Researcher: The target is UPF0102 protein SAMN04487827_0766 from Prevotellaceae: MAAHNELGRWGEEVASEFLQHQGYEILERDWKSGHHDLDIIATKGDTLVFVEVKTRRNRLYGAPEEAIDYKKRLALQSAINHYVKSHCAYANVRFDVISIVGMIGNNMPEIDHIMDVTLI

The starting nanobody, numbered sequentially, is: QLQLVESGGGLVQPGGSLRLSCEASGFIDNILASGWYRQAPGKQRELVAFILSSGKTDYADSVKGRFTISRDNAKNTVYLQMNSLRPEDTAIYYCAAGLVAGTTLETYWGKGTPVTVSS

Folding the sequences together gives this model.
């Protein structure tokens, strides 16, 4: 339990640093909207970007973006809609996935930023 | 392009100490992670420690409490302080850096610096 939470938090920190190196500005981390959570909310230019972070120990057992099932996609879309209605200042909205493969103590992270992922 | 140059390796007795240095040059602004790997003859290369641009560190279990990674941003240099050295620490130590390259992280390697721990 504690080790799995540690890996997830570590992955979100890595993803946040990665985005900043790509020129994004981080607006929110772990934004909660009742029934839904958004991992990272960021901007680049006039685009508001919602990022789902998927972290796991090794890549041999599926890619993180493949783990976003139908129910999760609906939840993410709902949370995104809620945020946008509360913060209607952006011309463009985009949903991304950042895949992080690594194990604390075993290797440097392997990172893949999958941009503009269709939710519904 | 990014270049990494290691120094500080050598021969040391068990219980001794060494400090490895890795100086980075070239496109250093996009380095997200820097660290050290090691490889003993006939073994796979393994992580020793790394440090993120935020300052967060990570260590292999075999070196926790004995090795300390640190960074001097003014000199673009990452250090590995190795204390309480054991014969099992004998290896070639490689500096590594993860560079943000578009949508991925690319790993660059130094040439390595040998460390021998023996009586």
């Amino acid at each position: 339990m504690a080790a799995h939470n540690e890996l997830g938090r570590w992955g979100e920190e890595v993803a946040s640093e990665f985005l900043q190196h790509q020129g994004y500005e981080i607006l929110e981390r772990d934004w909660k909207s009742g029934h839904h959570d958004l991992d990272i909310i960021a901007t680049k230019g006039d685009t508001l970007v919602f990022v789902e972070v998927k972290t796991r120990r090794n890549r041999l057992y599926g890619a993180p973006e493949e783990a976003i099932d139908y129910k999760k996609r609906l939840a993410l879309q709902s949370a995104i809609n809620h945020y946008v209605k509360s913060h209607c200042a952006y011309a463009n909205v985009r949903f991304d996935v950042i895949s992080i493969v690594g194990m604390i103590g075993n290797n440097m992270p392997e990172i893949d930023h999958i941009m503009d992922v269709t939710l519904i | 392009q990014l270049q990494l140059v290691e120094s500080g390796g050598g021969l040391v007795q068990p219980g001794g100490s060494l400090r490895l240095s890795c100086e980075a040059s070239g496109f250093i602004d996009n380095i997200l992670a820097s660290g050290w790997y090691r490889q003993a003859p006939g073994k796979q290369r393994e992580l020793v420690a790394f440090i993120l641009s935020s300052g967060k560190t990570d260590y292999a279990d075999s070196v926790k409490g004995r090795f300390t990674i640190s960074r001097d941003n003014a000199k673009n240099t990452v250090y590995l302080q190795m204390n309480s050295l054991r014969p099992e620490d004998t290896a070639i130590y490689y500096c590594a850096a993860g560079l943000v390259a578009g949508t991925t992280l690319e790993t660059y390697w130094g040439k390595g610096t040998p460390v021998t721990v023996s009586s």

Modeller: All structures and binding outcomes here are computed predictions, not measurements.

Researcher: The binder's N30 grazes target H21, F50 packs against target W10 and M108, and S54 hydrogen-bonds to target E17. Is N30V/F50M/S54N bad news for binding?

Modeller: No, predicted binding rises, making this the baseline. V30 still grazes H21 and M50 keeps only W10, while N54 bonds to both E13 and E17 on the target helix. Its longer amide may help by bridging them, though no change is isolated.

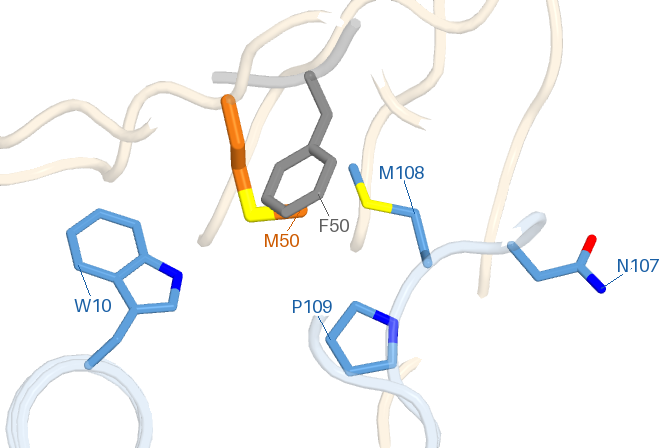
F50M near target W10 and M108, with the old side chain gray, the new orange and target residues blue. These views use one predicted model apiece and draw its polar contacts as dashes; the description keeps to bonds found in a majority of the models.

Researcher: Binder A96 touches target M108, while the backbones of G102 and T103 bond to target Q22 and H113, respectively. Is A96V/G102T/T103M an improvement?

Modeller: No, it's a large predicted step backward. V96 keeps M108 and M103 adds target M115, but T102 loses the Q22 bond, and binder R45 releases target N106 and N107. Those lost hydrogen bonds may outweigh the added packing.

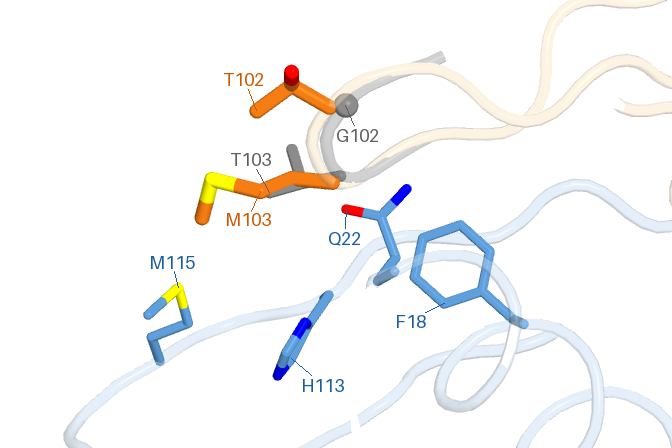
T103M and G102T near target Q22, H113 and M115.

Researcher: Binder M50 rests on target W10, while A96 touches target M108 and G98 grazes it. How would M50D/A96G/G98Y change the interaction?

Modeller: It would weaken it greatly in the prediction, leaving no reliable pose. A charge against tryptophan or crowding by tyrosine could be responsible.

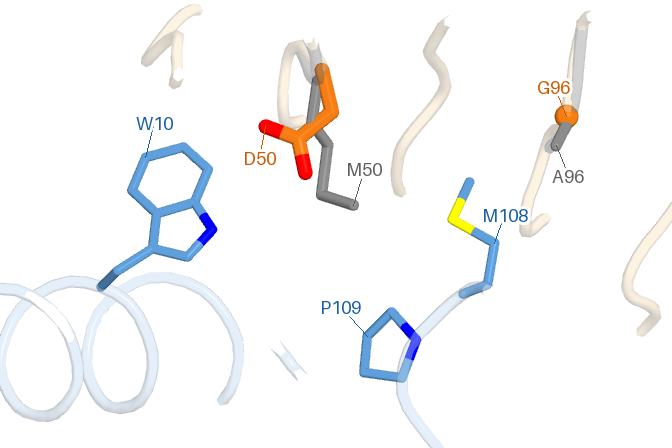
M50D and A96G laid onto the baseline's pose, near target W10 and M108.

Researcher: Binder G98 skims target M108, and G102's backbone bonds to target Q22. What would you expect from G98I/G102M?

Modeller: Expect much weaker binding. I98 reaches target P109 and M102 keeps the bond, but binder L32 loses target F18, and binder Y37 loses contacts with target N106 and N107. Replacing these glycines may shift how the binder sits.

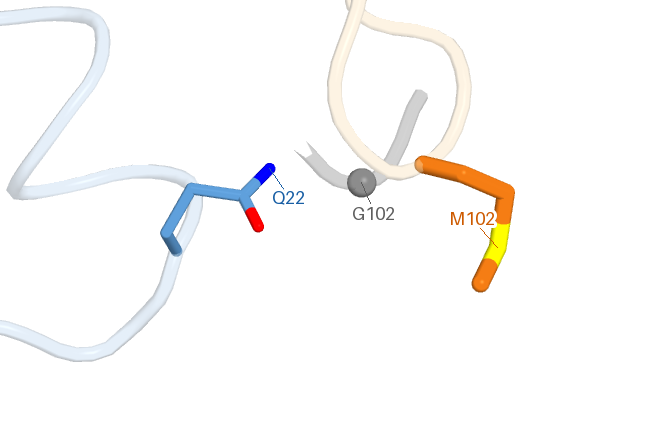
G102M beside target Q22.

Researcher: Binder M50 meets target W10, A97 grazes target M108, and L105 lies against target I111. Would M50V/A97V/L105I bind any differently?

Modeller: Yes, far more weakly, by prediction. With no dependable pose, contacts can't explain it. All three replacements branch near the backbone, which might hamper the fit.

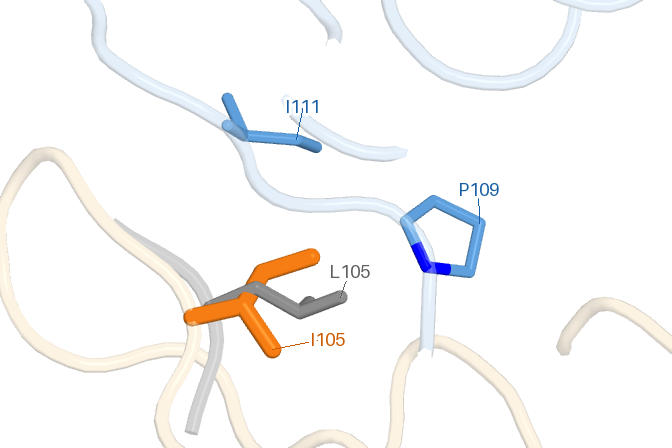
L105I near target P109 and I111.

Researcher: Binder M50 and D58 both touch target W10. Is M50F/D58Y a better binder than the baseline?

Modeller: Yes, it's predicted to be better and becomes the baseline. Both rings meet W10, and Y58 adds target I104, though binder S53 loses its bond to target H21. Restoring phenylalanine, or removing a charge, plausibly suits this hydrophobic patch.

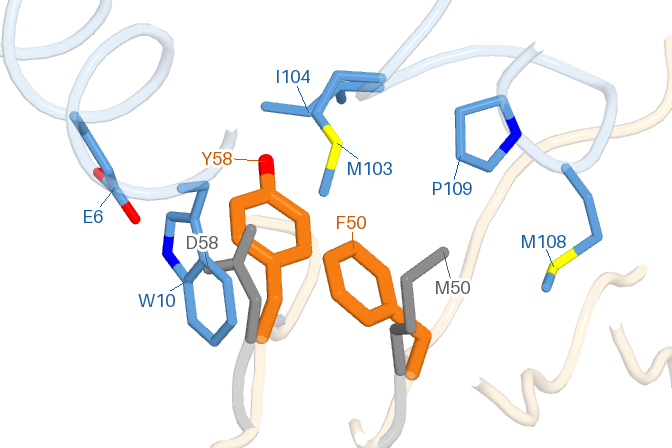
M50F and D58Y near target W10, M103 and I104.

Researcher: Binder L52 nestles against target W10, E13 and V14, S53 bonds to target E17, and A96 touches target M108. Is L52H/S53F/A96M bad news?

Modeller: Yes, predicted binding suffers badly, and no trustworthy pose emerges. Phenylalanine lacks serine's hydrogen-bonding hydroxyl, and the added bulk may not fit.

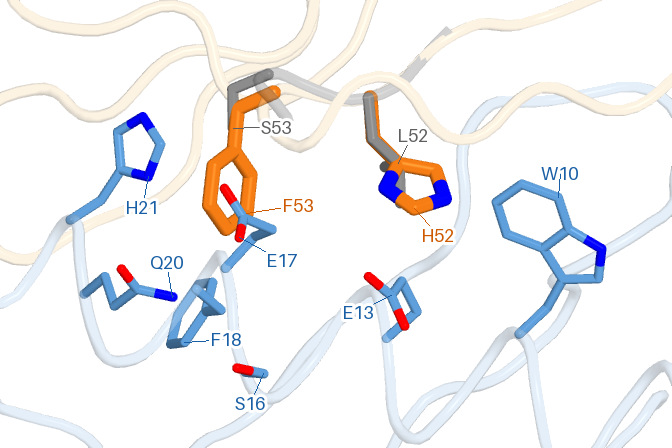
L52H and S53F laid onto the baseline's pose, near target W10, E13 and E17.

Researcher: Binder S53 bonds to target E17, and V100 sits against target F18 and H21. Does S53G/V100Y improve on the baseline?

Modeller: No, it's modelled as a big step backward, with the placement uncertain. Glycine removes a hydroxyl, and tyrosine may be too large for valine's site.

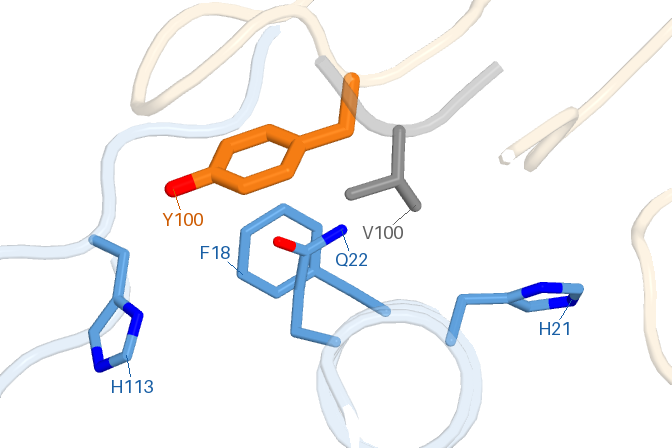
V100Y near target F18, H21 and Q22.

Researcher: Binder S53 bonds to target E17, T103 pairs backbones with target H113, and T104 brushes target F18, I111 and D112. How would S53H/T103Y/T104I affect the interaction?

Modeller: It's predicted to weaken it sharply, without a settled pose. Larger side chains might disturb either the helix contact or the strand pairing.

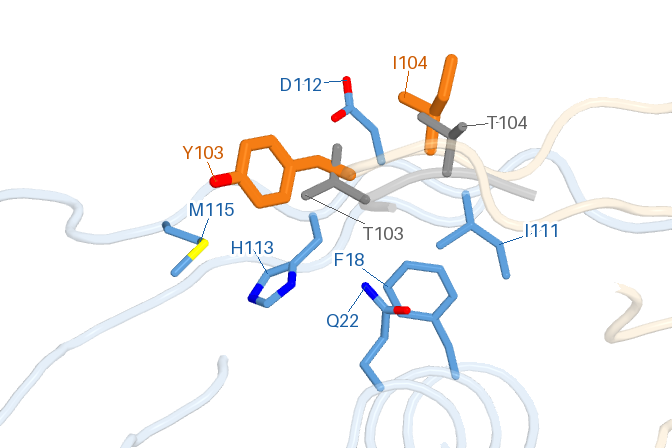
T103Y and T104I near target I111, D112 and H113.

Researcher: Binder K56 forms a salt bridge with target E13, and T57 skims target W10. What should I expect from K56I/T57I?

Modeller: Expect weaker binding, likely. I56 touches E13 without the bridge, and I57 makes no lasting contact. Binder L52 also loses W10, and binder N54 its E13 bond, so the cost may come from a generally looser hold on the helix.

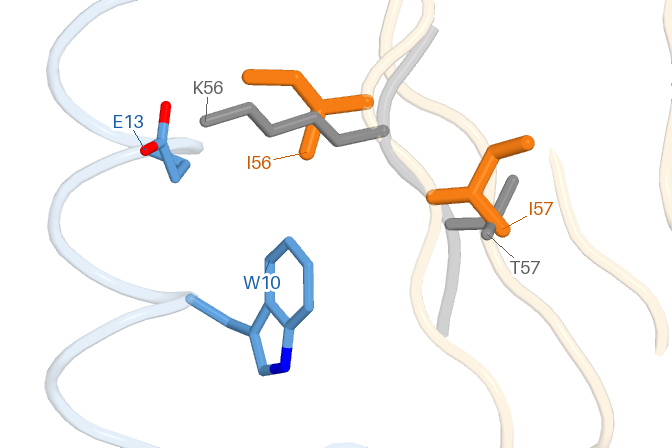
K56I and T57I near target W10 and E13.

Researcher: Binder Y58 contacts target W10 and I104, and V100 contacts target F18 and H21. Would Y58N/V100Y bind differently from the baseline?

Modeller: Yes, much more weakly in the prediction, with no credible pose. Both trials containing V100Y fare badly, which casts suspicion on the tyrosine, although neither tests it alone.

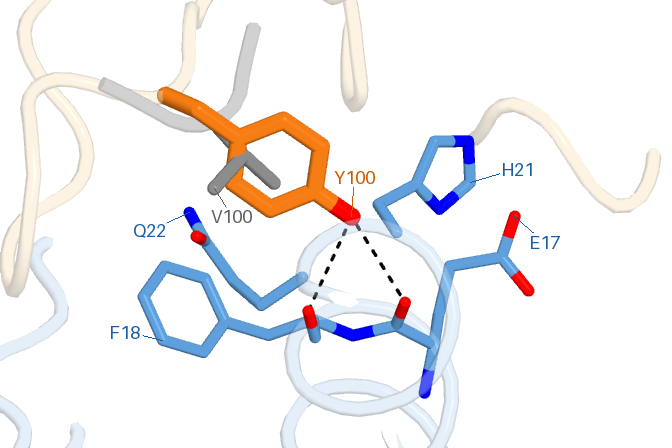
V100Y near target E17, F18 and H21.

Researcher: Binder T104 lightly brushes target F18, I111 and D112, and T107 rests on target M108. Is T104L/T107H the better binder?

Modeller: No, it's predicted to be poorer. L104 presses on D112, and H107 keeps M108 while bonding to target P109's backbone. Binder L47 gains contacts along the target loop, but binder Y37 loses N106 and N107 there, possibly an unfavorable trade.

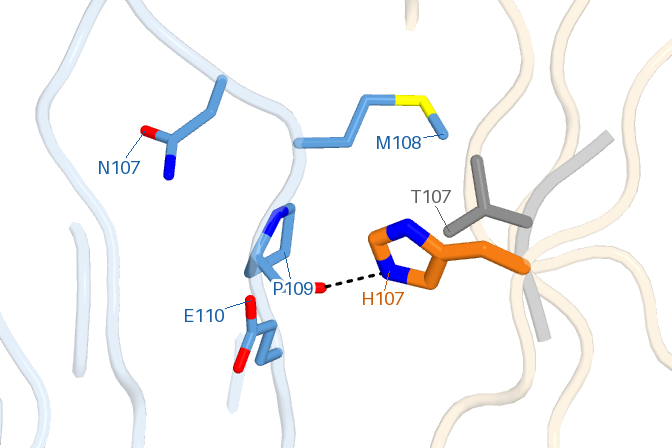
T107H near target M108 and P109.

Researcher: Binder I31 grazes target H21, and K56 has its salt bridge to target E13. Is I31H/K56W bad news for binding?

Modeller: No, the prediction is neutral, so the baseline stays. H31 still only grazes H21, while W56 lies against target W10 and E13. Its broad ring may compensate for the lost charge pair.

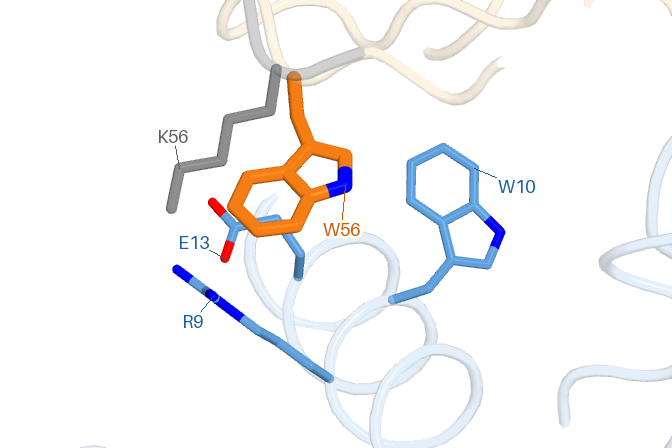
K56W near target R9, W10 and E13.

Researcher: In this baseline, binder V30 rests against target H21, and A33 just reaches target M108. Is V30N/A33I an improvement?

Modeller: Yes, a predicted improvement, and the new baseline. N30 hydrogen-bonds to H21, I33 packs against target M108 and P109, binder S53 regains its H21 bond, and binder L105 pairs backbones with target I111. Isoleucine may fill space that alanine leaves empty, though either change could contribute.

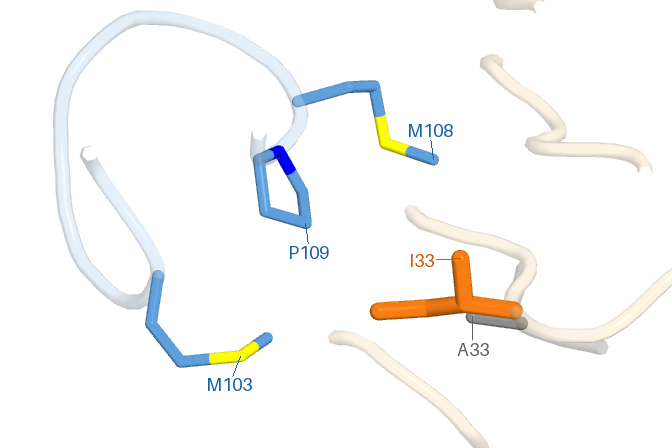
A33I near target M103, M108 and P109.

Researcher: Binder Y58 now touches target E6, W10 and I104, and T107 touches target M108. How would Y58A/T107S change the interaction?

Modeller: It's predicted to change little, and the baseline stands. A58 retains only W10, S107 keeps M108, and binder L47 gains a backbone bond to target G105, while binder N54 loses its bond to target E17. The tyrosine ring seems dispensable here.

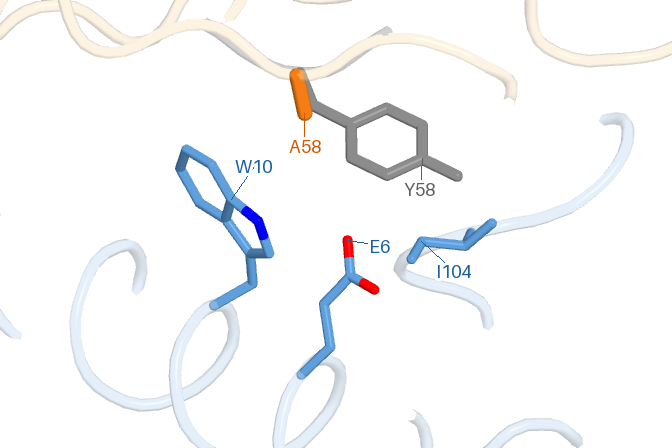
Y58A near target E6, W10 and I104.

Researcher: Binder N30 bonds to target H21, L32 lies against target E17 and F18, and T57 skims target W10. What would you expect from N30L/L32H/T57W?

Modeller: Expect weaker binding. L30 loses the H21 bond and W57 still only skims W10, although H32 gains packing and bonds to the backbones of target V14 and F18. The lost bond, or burying a polar ring, may cost more than those contacts repay.

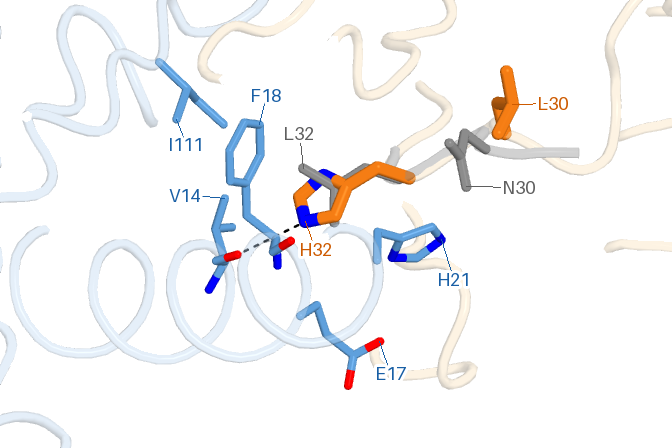
L32H and N30L near target V14, F18 and H21.

Researcher: Which design ranks highest overall?

Modeller: The baseline set by V30N/A33I, predicted to bind far better than the start. With N30 and F50 restored, its net changes are A33I/S54N/D58Y: QLQLVESGGGLVQPGGSLRLSCEASGFIDNILISGWYRQAPGKQRELVAFILSNGKTYYADSVKGRFTISRDNAKNTVYLQMNSLRPEDTAIYYCAAGLVAGTTLETYWGKGTPVTVSS

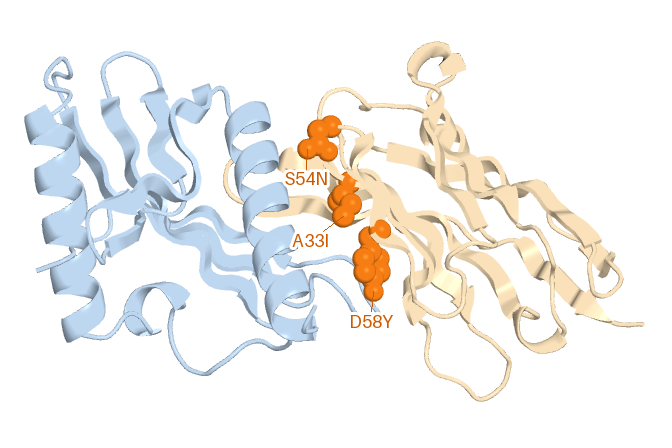
The final complex, target pale blue and binder pale orange, with side chains that differ from the start as orange spheres.

Researcher: What does this target want from a binder?

Modeller: Along the target helix, the predictions favor hydrophobic packing flanked by polar partners. Binder F50 and L52 cover target W10, and binder L32 and V100 cover target F18. Small polar side chains, binder N30, S53 and N54, supply hydrogen bonds to target E13, E17 and H21. Binder position 56 accepts lysine or tryptophan, and 58 tyrosine or alanine.

At the target loop, they favor surrounding M108 with binder I33, Y37, A96, T107 and W109, while binder Y37 and R45 bond to the loop's backbone. Binder G102, T103 and L105 use their own backbones to hold target Q22, H113 and I111.

They disfavor variants that enlarge the binder's S53, A96, G98, V100 or G102, or pull Y37 from the target loop. Those changes all come in combinations, so each warning is an inference.